# Antibody designs against a Suppressor of forked domain-containing protein

The target was a Suppressor of forked domain-containing protein from Obtectomera.

Target sequence (residues unprefixed below): MENRNGGRERAEALFEQVLAVYPARVDVCSTYVDMLVKNGDKEHVRQVMERMTSQTLPARKMKILYKKWIEVEERMGDHDQAEVIRQRAAQYMEKAKF

Starting Fv (heavy chain H: and light chain L:, each numbered sequentially): VH: QVQLVQSGAEVKKPGSSVKVSCKASGGNLLFQRFSWVRQAPGQGLEWMGWIELLHGKQNYAQKFQGRVIITADESSNTAYMELNSLKSEDTAVYYCAKKAVEIIIRGGRSVIIAIFIWGQGTMVTVSS VL: DIVLTQTPLSLPVSLGDQASISCRSSQSLDYSNGSYYLHWYLQKPGQSPKLLIYKASNRVSGVPDRFSGSGSGTDFTLKISRVEAEDLGVYFCSQIYYSTPITFGAGTKLELK

Co-folded model of the target and the binder:
């Protein structure tokens, strides 16, 4: 039976592999980020969400990503950061094409 | 930054309704959170409620529950406040306001602050 | 619900005076790590409120340094070191914390004697 740290590293590696092959799988990203939030890894959550939202994805998927990011920042108790993400999302979606 | 432009002044009779608009510029409304606040002449500020389209949430102050309806239209980037069954004491300036952020550099570090941006206000006069 | 009590409600001054306005909250506004979600606004006649101080002690860009905010927990103070004519108006404290109801103090009218 793997210890907690070993299991976490394997799960992270798997999620990273899936997203490297399927970068538009926002559902996989959502599950990955939920695991990171549960583990208390705030910086890793932000790194993943920054990477995902820096891609060129359809507007619908970008809405899903920004919604998720706002939700997890609020869940982590970082309400000021959630407002930063809201403002960023609002500006992005104003410029985006459908 | 987001700017909030409200509809013009209105004169209403008791028992009627008013619907005030608040058009946001500089950002998609879906991701913004809006509050409505009013101020009777010579009185303090009174929060009425807020709307957040992203999560489908609304919250109304107890005083206005049942009389106020706060909505928003993403396509026109406009929020609305409708107040029903108007009385003379509803004579006030009605403001929309939203939370926004400003990033300030202090000692070489970025500091995130949350502030409120206000519309210009809409005077609603309720008289017989 | 959080209740904010401002004192005084009217503050007559001469230009050049120091002014001090108090805001007391019915419950602590310390929302972890010393962050206090208590803000100060100035409203001049015929204008919408303008933010001066956010999170108890932080001046908004462009607000003169004669304005200072202080306090913690339930007790907060706005000070004006030397009142100028442009400072006259009504000062409000407010509590704004996430999706909770927003509350305002009743206001303090800073006016000439």
């Amino acid at each position: 039976m793997e210890n907690r740290n070993g299991g976490r590293e394997r799960a992270e590696a798997l999620f990273e592999q899936v997203l490297a092959v399927y970068p538009a799988r926002v559902d996989v990203c959502s599950t990955y980020v939920d695991m990171l939030v549960k583990n208390g890894d705030k910086e890793h959550v932000r790194q993943v969400m920054e990477r995902m939202t820096s891609q060129t994805l359809p507007a619908r998927k970008m809405k899903i990503l920004y919604k998720k990011w706002i939700e997890v920042e609020e869940r982590m108790g970082d309400h000021d950061q959630a407002e930063v993400i809201r403002q960023r999302a609002a500006q992005y979606m104003e410029k985006a094409k459908f | 930054q987001v700017q909030l432009v409200q509809s013009g002044a209105e004169v209403k009779k008791p028992g009627s309704s008013v619907k005030v608009s608040c058009k946001a510029s500089g950002g998609n409304l879906l991701f913004q959170r809006f509050s409505w606040v009013r101020q009777a002449p010579g009185q303090g500020l009174e929060w009425m409620g807020w709307i957040e389209l992203l999560h489908g949430k609304q919250n109304y102050a107890q005083k206005f529950q049942g009389r106020v309806i706060i909505t928003a239209d993403e396509s026109s980037n406009t929020a609305y406040m409708e107040l029903n069954s108007l009385k003379s004491e509803d004579t006030a300036v009605y403001y929309c306001a939203k939370k926004a952020v400003e990033i300030i550099i202090r000692g070489g570090r970025s500091v995130i602050i949350a502030i409120f941006i206000w519309g210009q206000g809409t005077m609603v006069t309720v008289s017989s | 619900d959080i209740v904010l009590t401002q004192t005084p409600l009217s503050l007559p001054v001469s230009l050049g005076d120091q002014a001090s306005i108090s805001c007391r909250s019915s419950q602590s506004l310390d929302y972890s790590n010393g962050s206090y979600y208590l803000h100060w606004y100035l409203q001049k006649p015929g204008q919408s409120p303008k933010l001066l101080i956010y999170k108890a002690s932080n001046r908004v860009s462009g607000v003169p340094d004669r304005f200072s905010g202080s306090g913690s927990g339930t007790d907060f103070t706005l000070k004006i070191s030397r009142v100028e004519a442009e400072d006259l108006g009504v000062y409000f404290c407010s509590q704004i914390y996430y999706s909770t109801p927003i509350t305002f103090g009743a206001g303090t009218k800073l006016e000439l004697k």

All structures and binding outcomes here are predictions, with no measured affinities behind them.

## Design 1

Combining H:R33Y, H:V101H and H:A114L left predicted binding about unchanged. In CDR-H1, tyrosine replaced a positive charge near R86 and rested against that arginine. In CDR-H3, histidine kept the backbone hydrogen bond to Q87 but lost valine's packing against V84 and Q87, so gains and losses may have cancelled. H:L114 made no lasting contact.

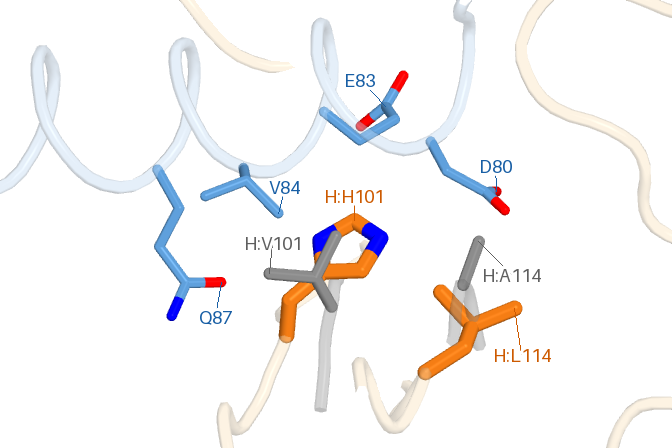
H:V101H and H:A114L near D80, E83, V84 and Q87, with old side chains gray, new ones orange and target residues blue. Throughout, dashed lines are the polar contacts of just the one model drawn; the text goes by what most predictions agree on, which may be fewer bonds.

## Design 2

H:K98V, H:V101H and L:Y98R were predicted to diminish binding sharply. The complex could not be modelled reliably. Because H:V101H had been tolerated in design 1, suspicion fell on losing H:K98, which had no stable target contact, or on replacing the CDR-L3 tyrosine beside H79.

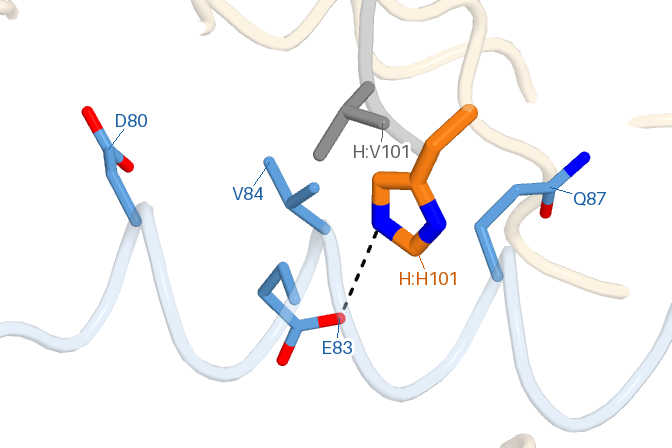
H:V101H with D80, E83, V84 and Q87.

## Design 3

With L:Y37H, L:K55H and L:Y98Q, the modelled interaction got weaker. L:Y37 in CDR-L1 had hydrogen-bonded to D80, and L:K55 in CDR-L2 had formed a salt bridge with it. The shorter, largely neutral histidines only grazed this aspartate, a likely cause of the decline. L:Q98 still lay against H79.

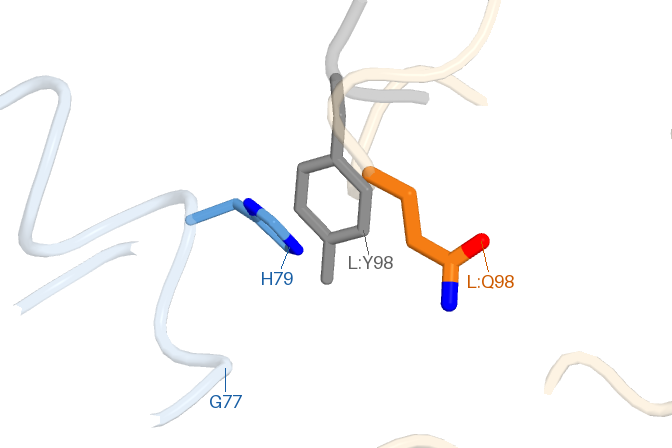
L:Y98Q beside G77 and H79.

## Design 4

The variant carrying H:N28A, H:Q32L and H:I104D was predicted to bind more tightly. In CDR-H1, alanine preserved asparagine's backbone hydrogen bond to A90 and its packing with A90 and M93. Leucine settled against A90, which glutamine had only brushed, so a more nonpolar loop may have suited this helix face.

H:D104 made no lasting contact. Elsewhere, H:K98 gained a hydrogen bond to Q87, while H:G27 lost one to E94. This became the best design so far.

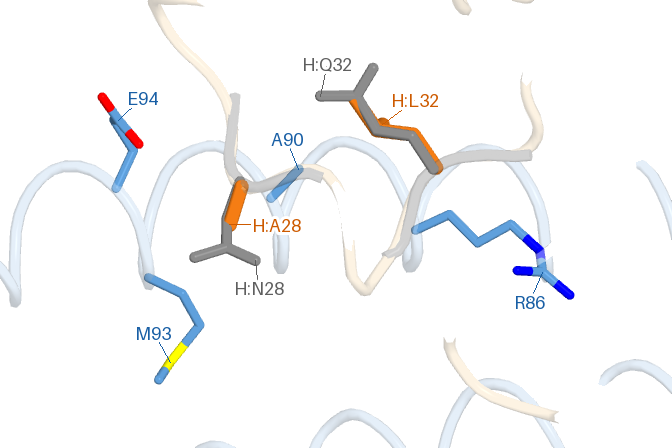
H:N28A and H:Q32L with R86, A90, M93 and E94.

## Design 5

H:G26T, H:K99M and L:Y98N together were predicted to be very harmful. No dependable pose emerged to explain why. In the best design so far, H:G26 had skirted Q91 and E94, H:K99 had lain against acidic E83, and L:Y98 had contacted H79 and hydrogen-bonded to D80.

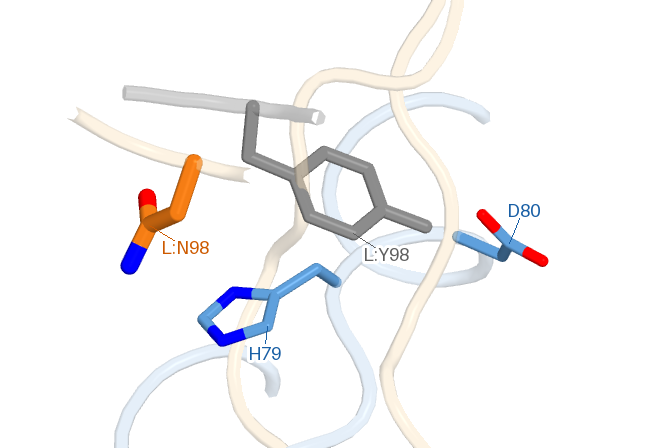
L:Y98N near H79 and D80, with the variant laid onto the earlier design's pose.

## Design 6

Introducing H:H55F, H:I112A and L:Y98H was predicted to boost binding. In CDR-H2, phenylalanine gave up histidine's hydrogen bond to E71 but spread across K67, I70 and E71, plausibly suiting the isoleucine and the aliphatic stems of its charged neighbours.

L:H98 traded tyrosine's D80 contacts for a hydrogen bond to H79, and L:Y97 also met H79. H:A112 just reached V84. Although framework H:E74 lost its salt bridge to K63, all three substitutions were carried forward.

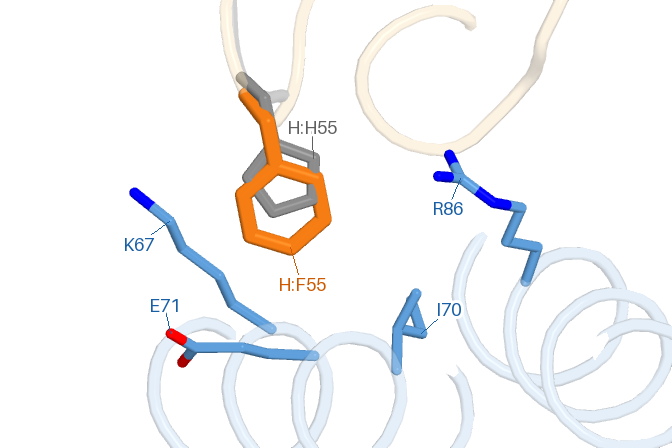
H:H55F with K67, I70, E71 and R86.

## Design 7

The modelled interaction became much weaker with H:L54I, H:K99I and H:S110E. In CDR-H2, H:I54 kept K67 but lost I70. H:I99 still touched E83, now without a complementary charge, and H:E110 had no stable partner. Hydrogen bonds from H:F31 to R86 and L:H98 to H79 disappeared, but new salt bridges formed, so the contacts did not clearly explain so large a drop.

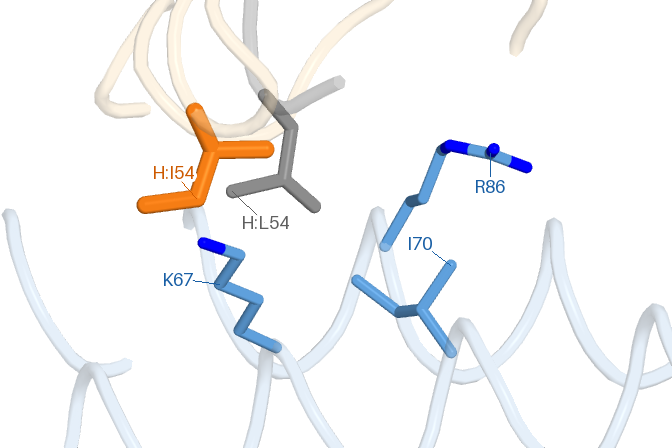
H:L54I with K67, I70 and R86.

## Design 8

H:L30V, H:L54I and H:G107T were jointly predicted to be helpful. H:V30 kept leucine's contact with K63, H:I54 shifted from K67 and I70 to K63 and K67, and H:T107 had no lasting contact. H:E74 regained its K63 salt bridge and H:A112 met E83, perhaps reflecting a better overall fit.

H:L54I and the same two hydrogen-bond losses had appeared in design 7, so they alone were unlikely to explain that result. This became the best design so far.

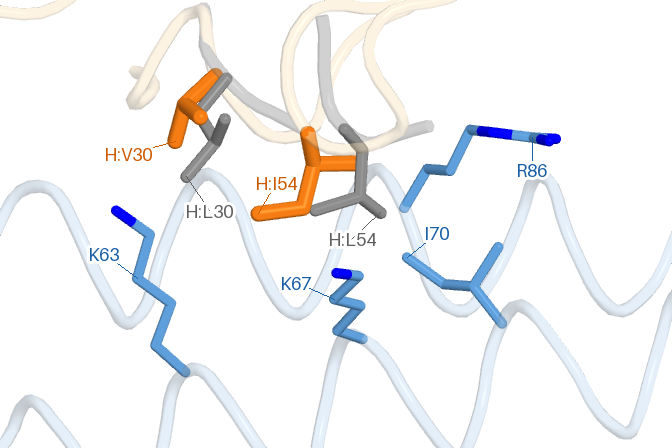
H:L54I and H:L30V with K63, K67, I70 and R86.

## Design 9

With H:L32M, H:V101F and L:Y97I, the Fv was predicted to bind far more weakly. Methionine largely withdrew from A90, and L:I97 lost tyrosine's contact with H79. The bulkier H:F101 lay against E83 and V84 rather than V84 and Q87, though its backbone hydrogen-bonded to Q87. L:H98 also lost a hydrogen bond to the target's E74, suggesting loosening at both ends of the interface.

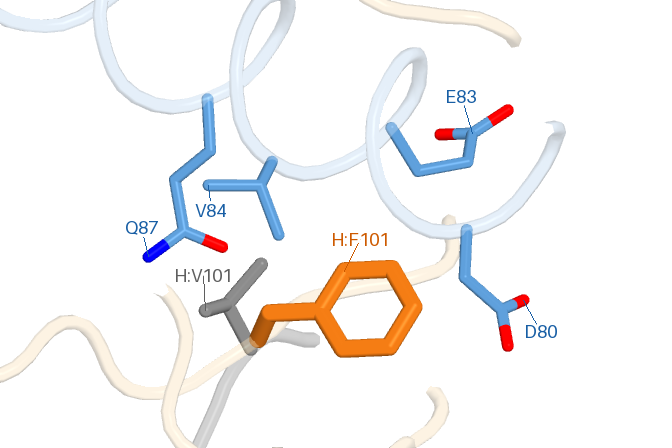
H:V101F with D80, E83, V84 and Q87.

## Design 10

The CDR-H3 substitutions H:S110E, H:I115F and H:F116A were predicted to be harmless, but no improvement. Glutamate kept serine's contact with V84 and added a salt bridge to R88, while the other two positions had no stable target contacts. Exposed salt bridges often contribute little, which may have applied here. The substitutions were not kept.

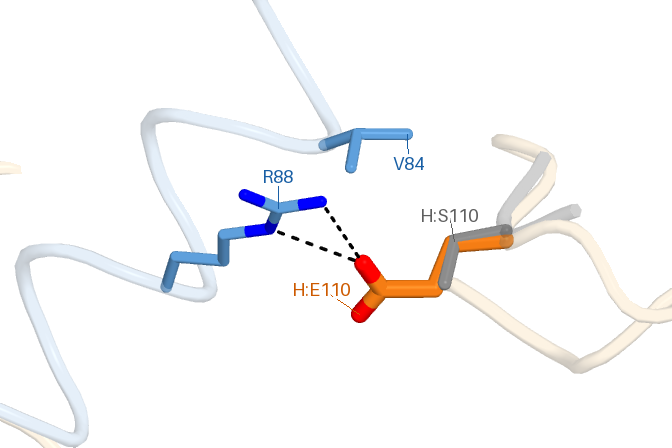
H:S110E with V84 and R88.

## Design 11

H:G27N, H:A28V and H:S110V were predicted to diminish binding greatly. Yet H:N27 gained contact with A90, H:V28 added E94 to alanine's partners, and H:V110 stayed against V84. Elsewhere, H:V101 left V84 and H:A112 left E83. The contacts gave no clear explanation, although replacing glycine beside a new β-branched residue may have strained CDR-H1.

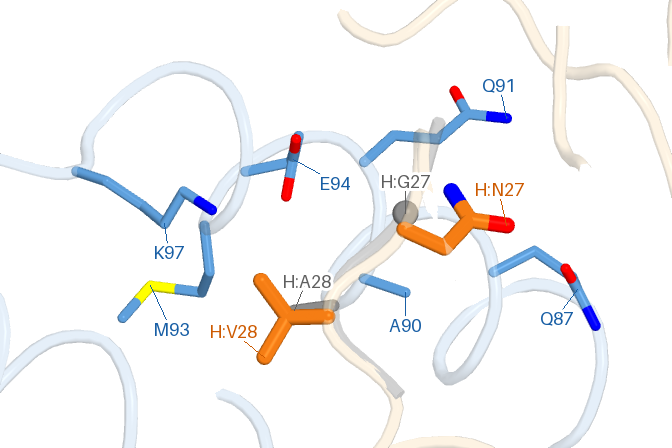
H:A28V and H:G27N with Q87, A90, Q91, M93, E94 and K97.

## Design 12

The modelled interaction weakened with H:S110T, L:K55R and L:Y97V. Threonine preserved the V84 contact and arginine the D80 salt bridge. However, valine no longer reached H79, and L:Y37 lost its hold on D80. These losses probably outweighed new contacts from L:Y31 to D80 and H:V101 to E83.

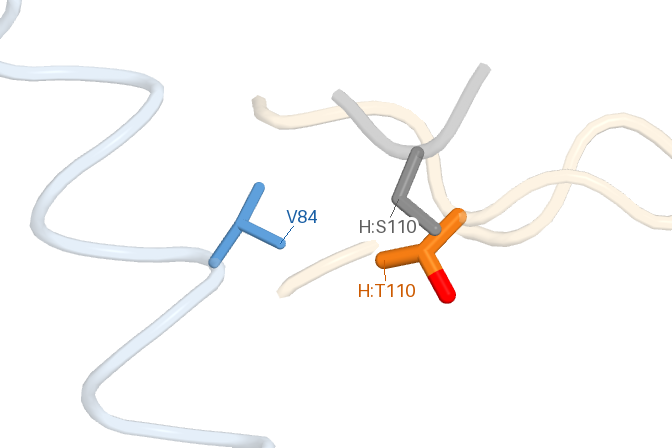
H:S110T beside V84.

## Design 13

Together, H:A28W, H:K99H and H:A112H were predicted to be harmful. The antibody adopted a different pose, with tryptophan among A59, M62, K63, Y66, Y92 and M93 and the backbone hydrogen bond to A90 gone. H:H99 lost E83, while H:H112 left D80 and E83 and only skimmed R86. The larger side chains may not have fitted the earlier arrangement.

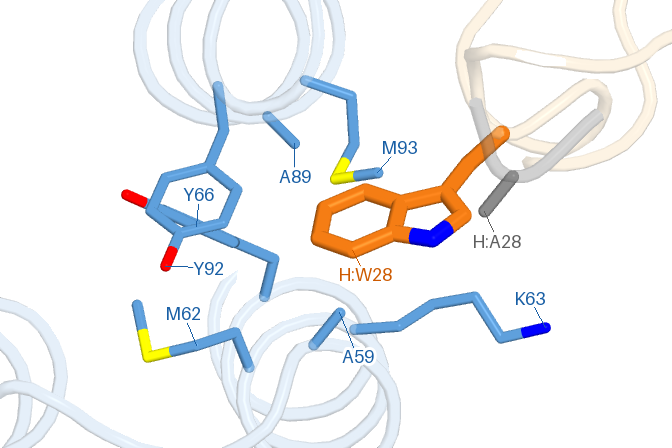
H:A28W with A59, M62, K63, Y66, A89, Y92 and M93, with the old binder laid onto the new pose.

## Design 14

H:G26M, H:A28T and L:Y97N made the modelled interaction far weaker. Methionine hardly reached E94. Threonine kept the backbone bond to A90 and added one to E94's backbone, but lost alanine's packing with A90 and M93. L:N97 lost H79, and L:H98 its bond to the target's E74. Reduced packing in both regions was a plausible cause.

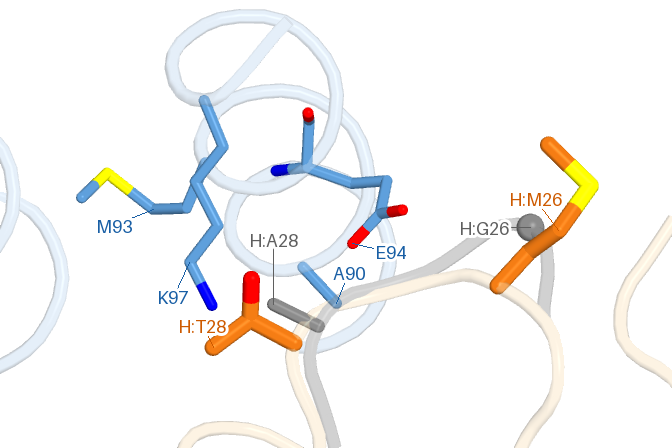
H:A28T and H:G26M with A90, M93, E94 and K97.

## Design 15

The variant with H:G26K, H:F31D and H:F55W was predicted to bind much more weakly, and could not be placed with confidence. H:F31 had nestled among K63, Y66, I70, A89, A90 and M93, a largely nonpolar site where aspartate would be costly to bury. That was the likeliest cause, though losing H:G26 or enlarging H:F55 against K67, I70 and E71 could have contributed.

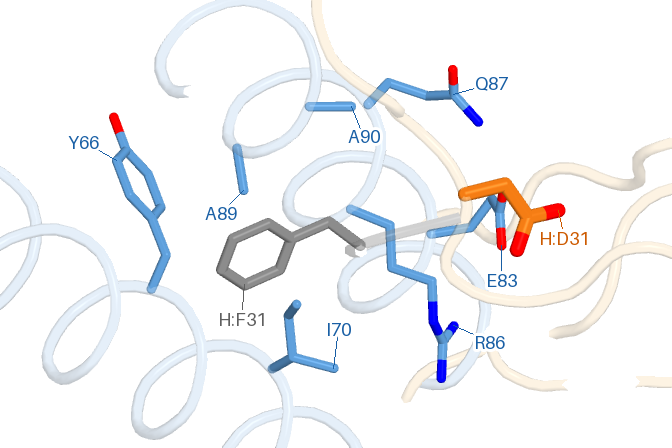
H:F31D near Y66, I70, E83, R86, Q87, A89 and A90, with the variant laid onto the earlier design's pose.

## What the predictions favored

Design 8 was the best overall, combining the substitutions from designs 4, 6 and 8. It had a confidently modelled interface and was predicted to bind far more tightly than the starting Fv.

Its sequence: VH: QVQLVQSGAEVKKPGSSVKVSCKASGGALVFLRFSWVRQAPGQGLEWMGWIELIFGKQNYAQKFQGRVIITADESSNTAYMELNSLKSEDTAVYYCAKKAVEIDIRTGRSVAIAIFIWGQGTMVTVSS VL: DIVLTQTPLSLPVSLGDQASISCRSSQSLDYSNGSYYLHWYLQKPGQSPKLLIYKASNRVSGVPDRFSGSGSGTDFTLKISRVEAEDLGVYFCSQIYHSTPITFGAGTKLELK

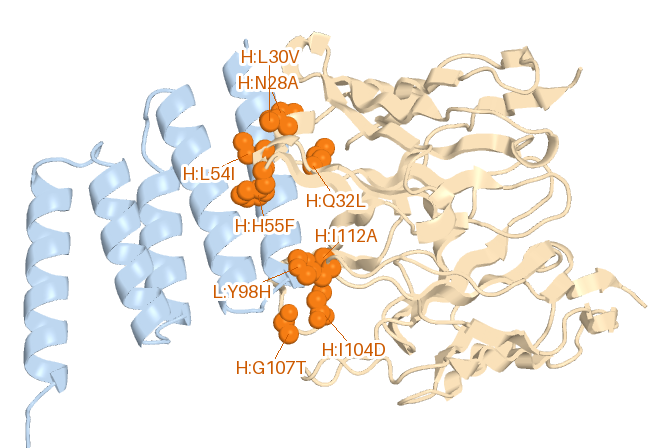
The whole final complex, with the target pale blue, the binder pale orange and side chains differing from the start as orange spheres.

No substitution was tested alone, so these preferences were inferred. The predictions favored nonpolar heavy-chain coverage of the target's helices: aromatic H:F31 between Y66, I70 and M93, small H:A28 and aliphatic H:L32 at A90, H:V30 and H:I54 at K63, and H:F55 over K67, I70 and E71. Compact H:V101 and H:A112 lay along the helix from D80 to Q87.

Around this core, the models favored complementary charges, with H:E52 at R86, H:E74 at K63, H:K99 at E83 and L:K55 at D80. L:Y37 supplied a hydrogen bond to D80, and the rings of L:Y97 and L:H98 met H79.

The changes to avoid were those seen only in designs predicted to bind more weakly: replacing H:G26, H:G27, H:K99 or L:Y97, enlarging H:A28 to valine, threonine or tryptophan, putting aspartate at H:F31, or shortening the side chains that held D80.